# Nanobody replacements against a YbaB/EbfC family protein

The target is a YbaB/EbfC DNA-binding family protein from Mycobacteriaceae.

Target sequence: MTGLADRVVARIARQRDLLHSLNEHCDAIRVRATTRNRAVSVEVDAMGGLTDLTLGSAATQLSPNDLSELIVNIGQTAAKAALSRRDQLVAQFRAEFDQLRADPSDEPHGNPT

Starting nanobody, numbered sequentially along the chain: QVQLVESGGGLVQAGGSLRLSCAASGRTLSTYDMGWFRQAQGKEREFVATITRIGGSTYYTNSVKGRFTISRDDATNTVYLQMNSLKPEDTAIYYCAAGRFIVTEDYYIEINVDYWGQGTQVTVSS

Backbone model:
């Protein structure tokens, strides 16, 4: 019983550490999307929020309407990529979490055959 | 987890060639898109080339297309950049990167570079 309780506590600590790692990696997500001619470059955070916008000299070749449409489109593309990366991190977390639950060393005393 | 170490940089005359290598330790590179970036003094880091993890598709910034070739060898955990017909404007610190890089007809997109190398200097004299 004592050995089982110690293993349960250790597993919870590892699960907590894994959750903290997931949160740190998710919070660190930054996506920068840049047009091939470098007219527009945007950066978004993990929530898809705009954190930077840079206009290069090629941007002056665009009408205001074309430039506005391009900025919206590249911003949406960057935001979609940020959400996709977040989904990937969550999937990796689930796989590691499931592997941690399946660790046989956590079960030798409490698991009937 | 992954450490990336670049090598093969140096001084070369214009028109010359260099081959950069990026060796990884730790986890295998097979799960990452790999890329080369460069930073000239006083400028922002810029995308040079990427090679996808699946299919090995390659993409290049326009200024190097036809002169540079990116390749990967997942068995040796190494990425290469063959640089031919070098120009003085290619002078920069070159960085290897592992992460997710998406290139379309209209954009190139860098999603958090998971690992950066320390960089190797390439200097092209006229």
């Amino acid at each position: 019983m004592t050995g089982l309780a110690d293993r349960v506590v250790a597993r919870i600590a590892r699960q907590r550490d894994l959750l903290h790692s997931l949160n740190e990696h998710c919070d660190a997500i930054r996506v920068r999307a840049t047009t091939r001619n470098r007219a527009v470059s945007v950066e978004v955070d993990a929530m898809g929020g705009l954190t930077d916008l840079t206009l290069g000299s090629a941007a002056t070749q665009l009408s205001p309407n074309d430039l506005s449409e391009l900025i919206v489109n590249i911003g949406q593309t960057a935001a979609k990529a940020a959400l996709s990366r977040r989904d990937q991190l969550v999937a990796q977390f689930r796989a590691e979490f499931d592997q941690l639950r399946a660790d046989p060393s956590d079960e030798p005393h409490g698991n009937p055959t | 987890q992954v450490q990336l170490v670049e090598s093969g940089g140096g001084l070369v005359q214009a028109g010359g060639s260099l081959r950069l290598s990026c060796a990884a330790s730790g986890r295998t590179l097979s799960t990452y898109d790999m890329g080369w970036f460069r930073q000239a003094q006083g400028k922002e880091r810029e995308f040079v080339a990427t090679i996808t993890r699946i299919g090995g598709s390659t993409y290049y910034t326009n200024s190097v297309k036809g002169r540079f070739t990116i390749s990967r060898d997942d068995a040796t955990n190494t990425v290469y950049l063959q640089m031919n017909s070098l120009k003085p404007e290619d002078t920069a610190i070159y960085y290897c990167a592992a992460g997710r890089f998406i290139v379309t007809e209209d954009y190139y997109i860098e999603i958090n570079v998971d690992y950066w190398g320390q960089g190797t200097q390439v200097t092209v004299s006229s």

Every structure and every effect on binding here is a computational prediction, not a measurement.

## Trial 1: E110D and I111T

Per the model, E110D with I111T probably impairs recognition of the target. In the binder's CDR3 loop, an acid gets shorter and a hydrophobic side chain becomes smaller and more polar. Neither the start nor the variant can be placed reliably on the target, so there are no contacts to explain the drop. The start remains the incumbent.

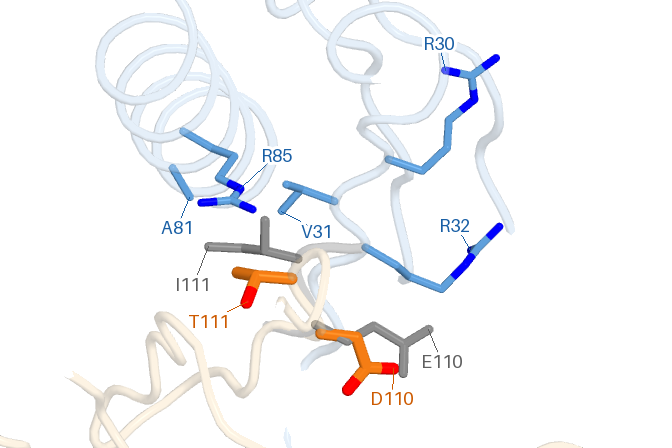
Binder replacements I111T and E110D near target R30, V31, R32, A81 and R85, with old side chains gray, new ones orange and target residues blue. Each close-up shows one of several predicted models, with close polar atoms joined by dashes; some don't hold up in repeat predictions, and the text doesn't count them.

## Trial 2: D106E, Y108D and I111E

If I had to sum up the prediction for D106E, Y108D and I111E in a word, it'd be worse. CDR3 lengthens one acid and gains two more at the expense of a ring and a hydrophobic side chain. The binding mode is still unresolved, so I can't give a structural reason.

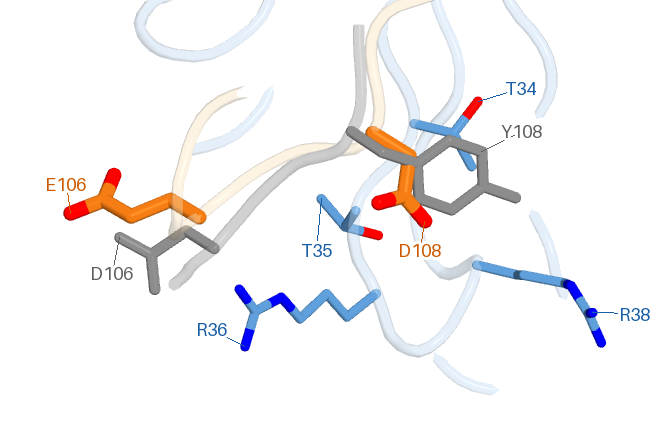
Binder Y108D and D106E beside target T34, T35, R36 and R38.

## Trial 3: T104P and D114E

With T104P and D114E in place, the binder is predicted to hold the target more loosely. Proline restricts the CDR3 backbone and removes an amide hydrogen, while glutamate extends an existing charge. Without a trustworthy pose for either design, the cause stays open.

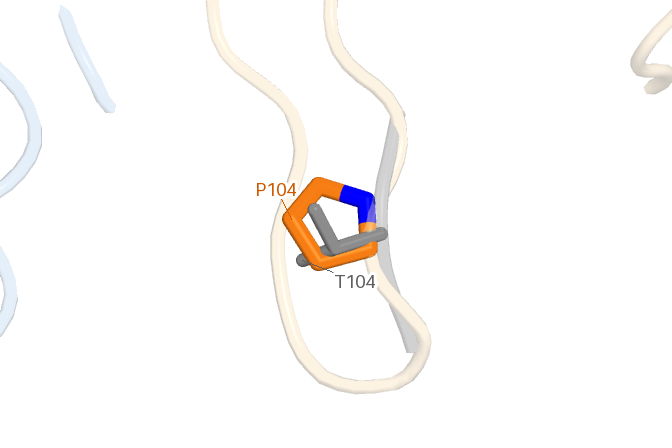
Binder T104P, with no target residue near enough to draw.

## Trial 4: Y107F and Y108L

If the binder takes on Y107F and Y108L, its predicted engagement with the target is greatly enhanced. A well-defined complex appears, and this variant becomes the incumbent. Binder F107 rests against target T34 and T35 on a strand and I74 and T77 on a helix. Next door, binder L108 forms a main-chain hydrogen bond with target T34.

My inference is that phenylalanine suits this patch of isoleucine and threonines because it keeps the ring without a hydroxyl that is costly to bury. Leucine may help the loop lie along the strand. The replacements arrive together, so neither gets sole credit.

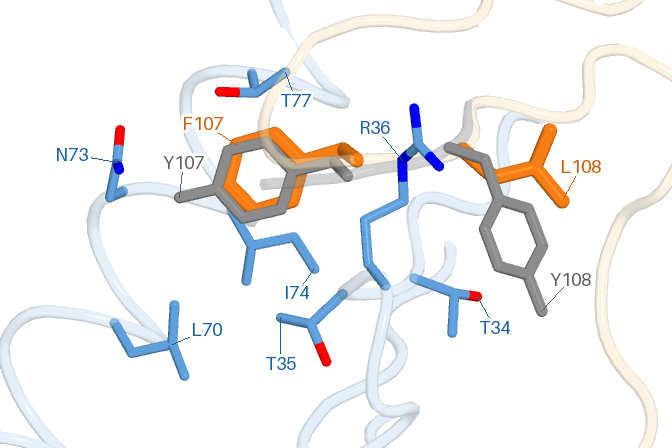
Binder Y107F and Y108L with target T34, T35, R36, L70, N73, I74 and T77.

## Trial 5: D106N, F107V and L108P

Per the model, combining D106N, F107V and L108P probably impairs recognition severely, and the incumbent stays. The binder shifts to a different pose. Its D106 pairs with the backbone of target R36 in the incumbent, whereas N106 lies against target R32 and A33 and hydrogen-bonds to T34. Binder V107 meets target A33, T77 and A81, and binder P108 finds no lasting contact.

Proline has no amide hydrogen to donate, so it plausibly disrupts the backbone pairing, though losing the neighboring ring could matter as much.

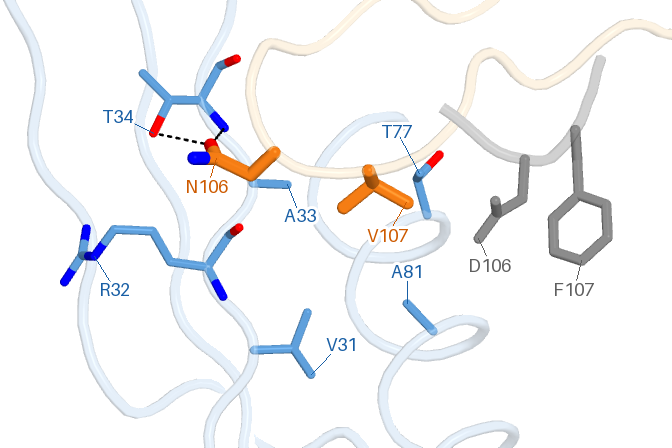
Binder F107V and D106N near target R32, A33, T34, T77 and A81, with the old binder laid onto the new pose.

## Trial 6: R100S and E105H

My short version of the prediction for R100S with E105H is much worse. In the incumbent, binder R100 leans on target R85 despite their shared positive charge, and binder E105 only grazes target R36. Removing the repulsion sounds helpful, yet the variant has no dependable pose. The arginine's packing or the acid's charge may be useful, but these contacts don't explain so large a loss.

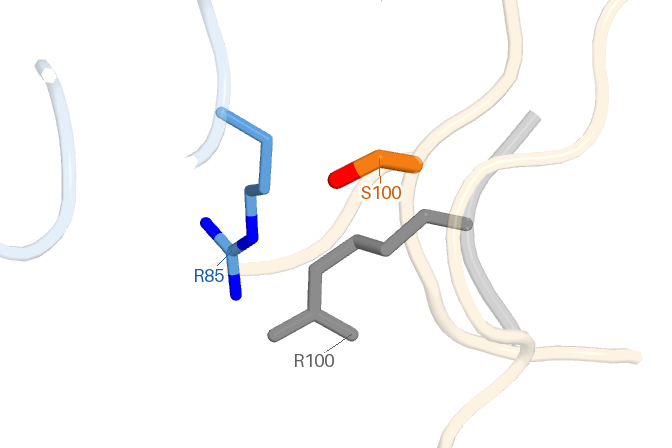
Binder R100S next to target R85.

## Trial 7: E105K, L108N and E110L

Once E105K, L108N and E110L go in, the binder is expected to bind far more loosely. The incumbent's L108 and E110 pair backbone to backbone with target T34 and R32, and the variant can no longer be placed with confidence. Lysine at binder 105 could be repelled by nearby target R36. The other replacements could also unsettle the loop, since side chains influence the shape a backbone adopts.

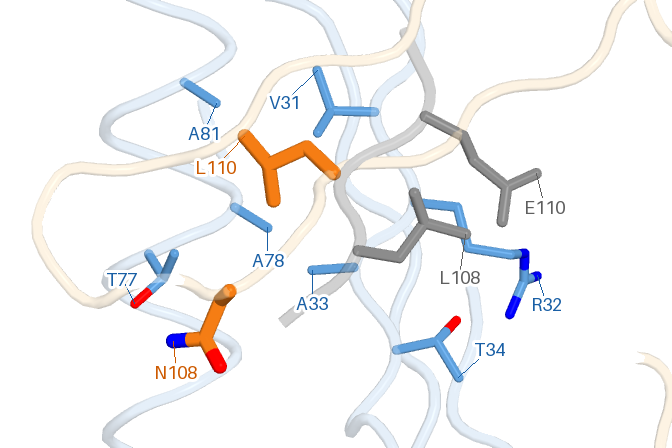
Binder E110L and L108N near target V31, R32, A33 and T34, with the variant laid onto the earlier design's pose.

## Trial 8: D106E, E110Q and V113T

If the binder takes on D106E, E110Q and V113T, the model expects enhanced engagement. All three carry forward into the new incumbent.

The contacts at these CDR3 positions don't change. Binder 106 still pairs with the backbone of target R36, binder 110 with that of target R32, and binder 113 has no persistent partner. Glutamate generally suits an extended strand better than aspartate, and threonine may be more comfortable in solvent than valine. Both are guesses, since the contacts don't account for the gain.

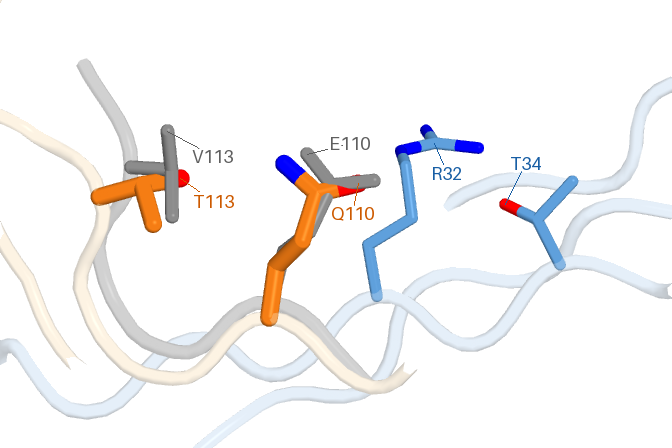
Binder E110Q and V113T with target R32 and T34.

## Trial 9: R100Q, E106D and N112S

Per the model, R100Q, E106D and N112S together probably do serious harm to recognition. Binder Q100 trades the like-charge encounter with target R85 for a hydrogen bond to target Q88, and binder D106 keeps the backbone bond to target R36. However, binder N112 hydrogen-bonds to the backbone of target R30, while S112 merely brushes target R85.

Elsewhere, binder I111 moves from target V31 to A81, binder I109 settles on target T77, and framework E46 loses its packing against target R38. I suspect that releasing the bonds at binder 112 lets this end of the loop slip.

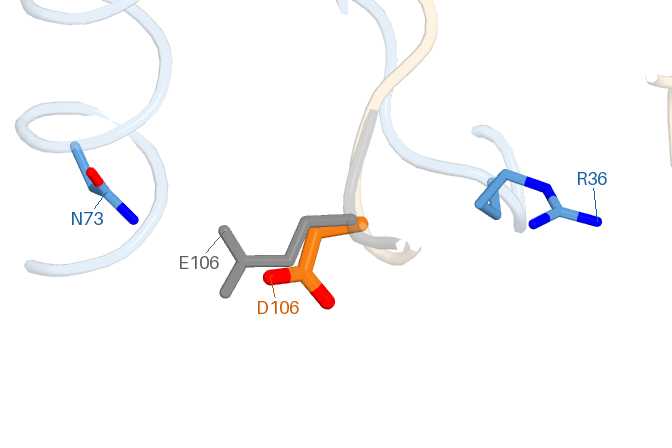
Binder E106D beside target R36 and N73.

## Trial 10: T104I, F107A and N112D

Summed up briefly, the forecast for T104I, F107A and N112D is far worse, and no reliable pose remains. The incumbent's T104 bonds to target R36 through its backbone, which isoleucine could in principle still do. Alanine, though, removes the ring spanning the target's strand and helix, and aspartate lacks the side-chain amide that can donate to the backbone of target R30. Either loss could be responsible.

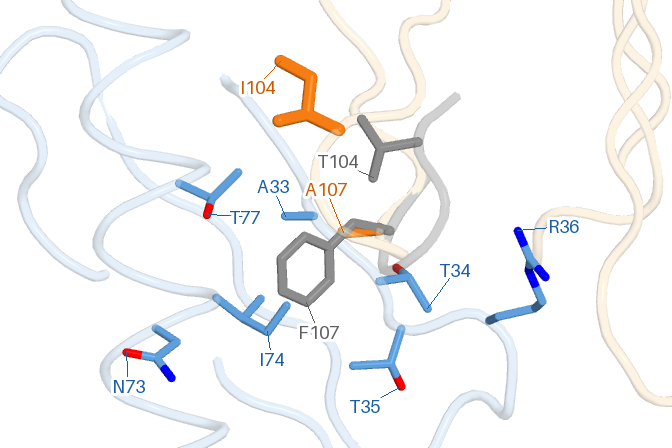
Binder F107A and T104I with target T34, T35, R36, I74 and T77.

## Trial 11: R100Y and L108Q

With R100Y and L108Q installed, the binder is predicted to grip much more loosely. Tyrosine removes the positive charge near target R85, and glutamine puts a polar side chain on the residue paired with target T34. The complex becomes poorly defined. Leucine may support the loop in a way its backbone contact doesn't reveal, but I can't separate that from losing the arginine.

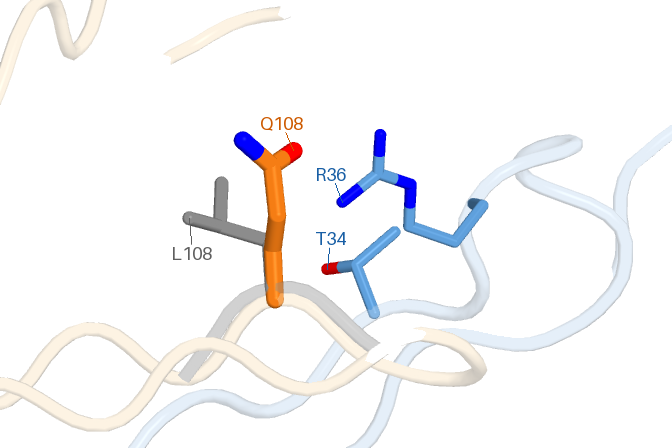
Binder L108Q near target T34 and R36.

## Trial 12: Y59N, F107I and I111F

If the binder takes on Y59N, F107I and I111F, its modelled engagement is badly impaired, and its placement becomes uncertain. The incumbent's Y59, in CDR2, has no stable contact, but its F107 covers the patch around target I74 and its I111 sits against target V31 and R85. Both packing positions stay hydrophobic, which suggests that side-chain shape matters at one or both.

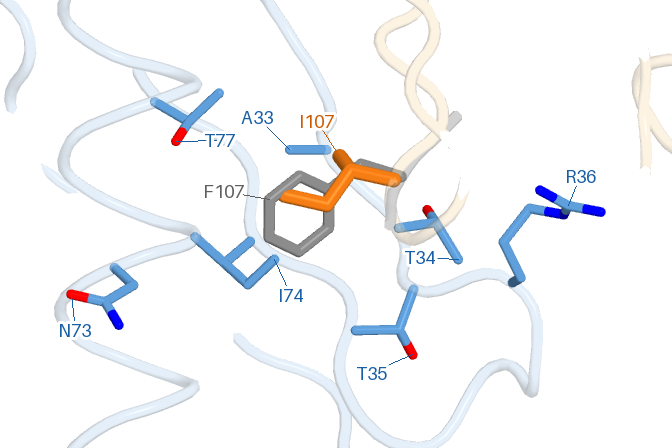
Binder F107I among target T34, T35, N73, I74 and T77.

## Trial 13: R100F, F107W and L108E

Per the model, R100F, F107W and L108E probably weaken recognition sharply. The local contacts look attractive. Binder F100 rests on target R85 without repulsion, and binder W107 reaches target L70 and N73, keeping T35, I74 and T77 but losing T34. Binder E108 retains its backbone bond and adds salt bridges to target R36 and R38.

Meanwhile, the binder's framework E46 loses its salt bridge and packing with target R38. The new acid may be competing for that arginine, so a gain in the loop could cost an attachment elsewhere.

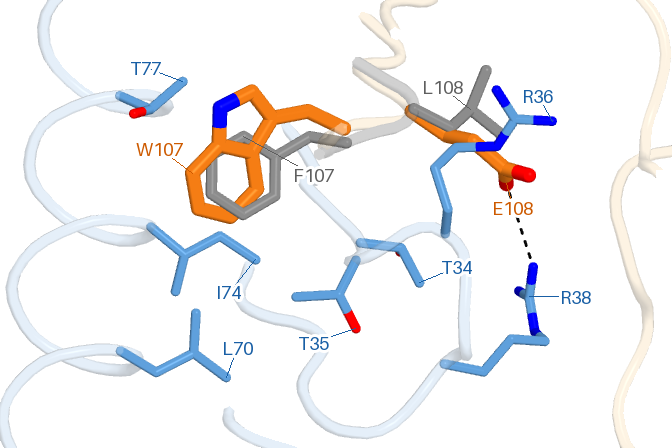
Binder F107W and L108E with target T34, T35, R36, R38, L70, I74 and T77.

## Trial 14: R100K, L108H and N112V

If I had to sum up R100K, L108H and N112V, the computed verdict would be much worse. No convincing pose survives. Lysine keeps the charge near target R85, histidine puts a polar ring on the residue paired with target T34, and valine cannot offer a side-chain hydrogen bond to target R30. That last change echoes trials 9 and 10, though none of these isolates binder N112.

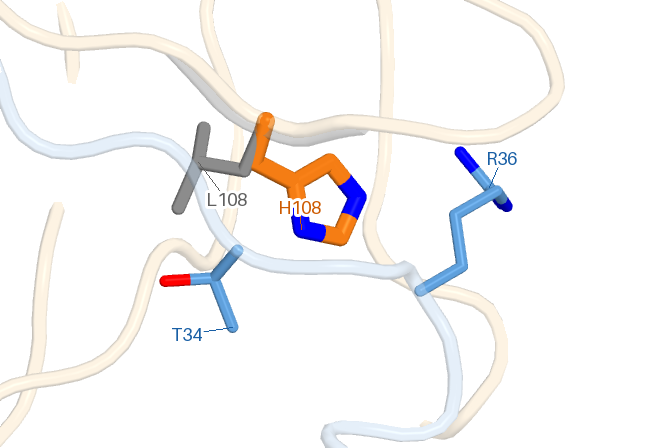
Binder L108H beside target T34 and R36.

## Trial 15: T104S, F107L and L108K

Once T104S, F107L and L108K are introduced, predicted binding is far looser, and the binder has no settled position. Serine trims the residue whose backbone bonds to target R36. Leucine offers target I74 and T77 less surface than phenylalanine does. Lysine puts a positive charge where the glutamate of trial 13 reaches target R36 and R38, so repulsion may add to poorer packing.

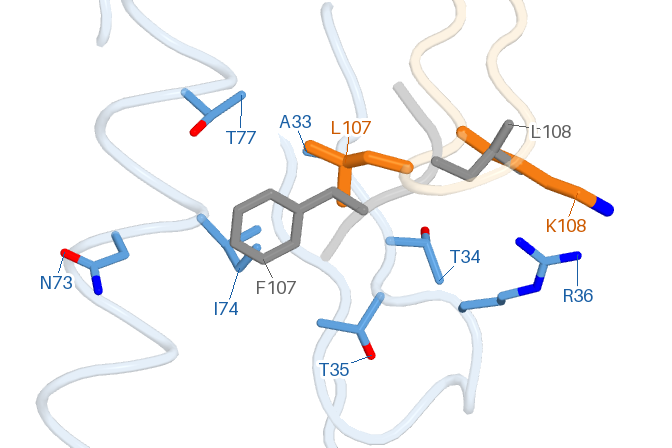
Binder F107L and L108K with target T34, T35, R36, I74 and T77.

## Trial 16: Y59N and E106Q

If the binder takes on Y59N and E106Q, its engagement is predicted to be enhanced, and this becomes the incumbent. Binder 59 has no regular target contact before or after, and binder Q106 keeps the backbone bond to target R36, so a negative charge there appears unnecessary.

The new contacts turn up farther along, where binder N112 adds a hydrogen bond to the backbone of target A28 and packs against target I29. A subtle adjustment of the loop could explain the gain. Since Y59N is tolerated here, the two CDR3 replacements look like the likelier culprits in trial 12.

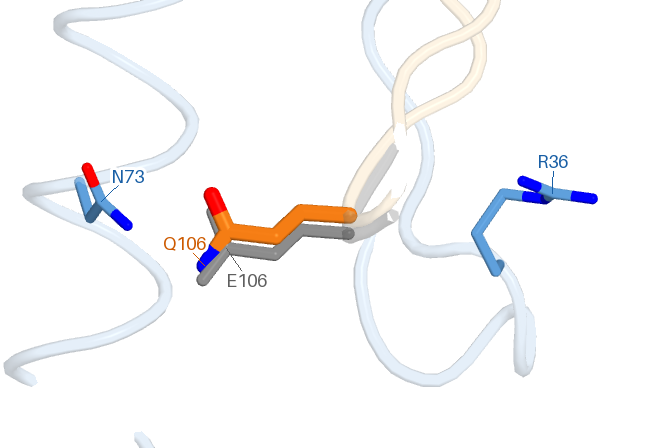
Binder E106Q near target R36 and N73.

## Trial 17: V103S and I109M

Per the model, V103S with I109M probably impairs recognition heavily, so the incumbent stands. Binder V103 only skims target R36, whereas S103 hydrogen-bonds to it, as does the backbone of binder E105. Binder M109 presses on target A33, T77 and A81, which I109 touches lightly.

In exchange, binder N112 loses target A28 and I29, and binder R100 stops packing against target R85. Closer contact in the middle of the loop may pull its ends out of place.

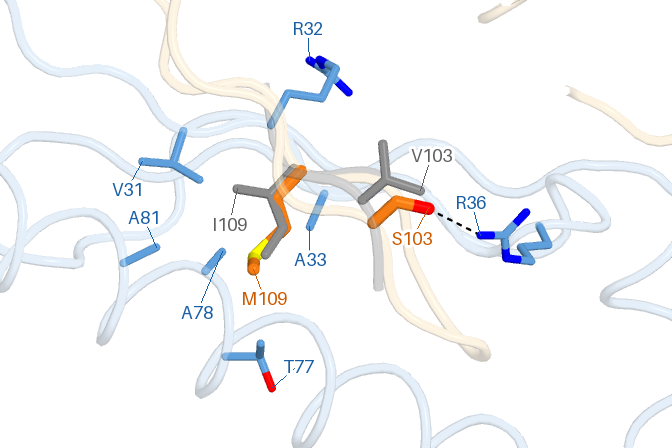
Binder I109M and V103S with target A33, R36, T77 and A81.

## What this target wants from a binder

The best design overall comes from trial 16. Relative to the start, it carries Y59N, D106Q, Y107F, Y108L, E110Q and V113T, and it is predicted to bind far better, with a confidently modelled interface.

Final sequence: QVQLVESGGGLVQAGGSLRLSCAASGRTLSTYDMGWFRQAQGKEREFVATITRIGGSTNYTNSVKGRFTISRDDATNTVYLQMNSLKPEDTAIYYCAAGRFIVTEQFLIQINTDYWGQGTQVTVSS

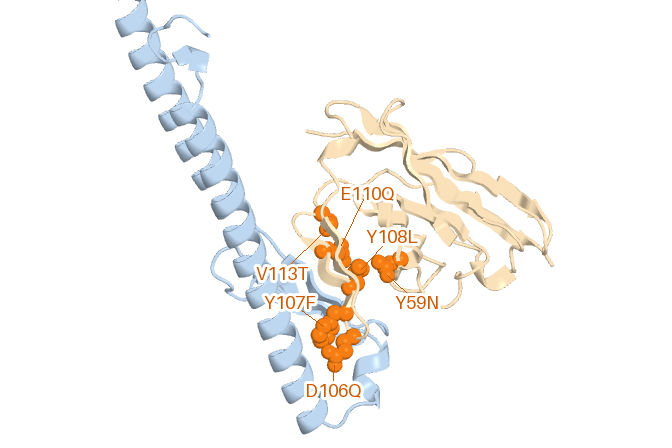
The whole final complex, with the target pale blue, the binder pale orange and side chains that differ from the start as orange spheres.

The predictions favor a CDR3 that runs alongside the target's strand and its flanking loop residues. Binder Q106, L108, Q110 and N112 pair through the backbone with target R36, T34, R32 and R30, respectively, and the backbone of binder T104 also bonds to target R36. Neutral glutamine serves at binder 106 and 110, leucine is preferred at 108, and asparagine at 112 supplies an amide for further bonding to the target's backbone.

For packing, they favor phenylalanine at binder 107, against target T34, T35, I74 and T77, and isoleucine at binder 111, against target V31 and R85. The framework acids E44 and E46 complete the interface through salt bridges with target R38.

The model disfavors variants with a smaller or larger side chain at binder 107, a proline, polar or charged residue at 108, or a replacement for N112. The same goes for replacing binder R100, despite its like-charged neighbor. These patterns come from combined replacements, so treat each as provisional. Above all, the predictions argue against adding local contacts at the cost of those already made by binder E46 and N112.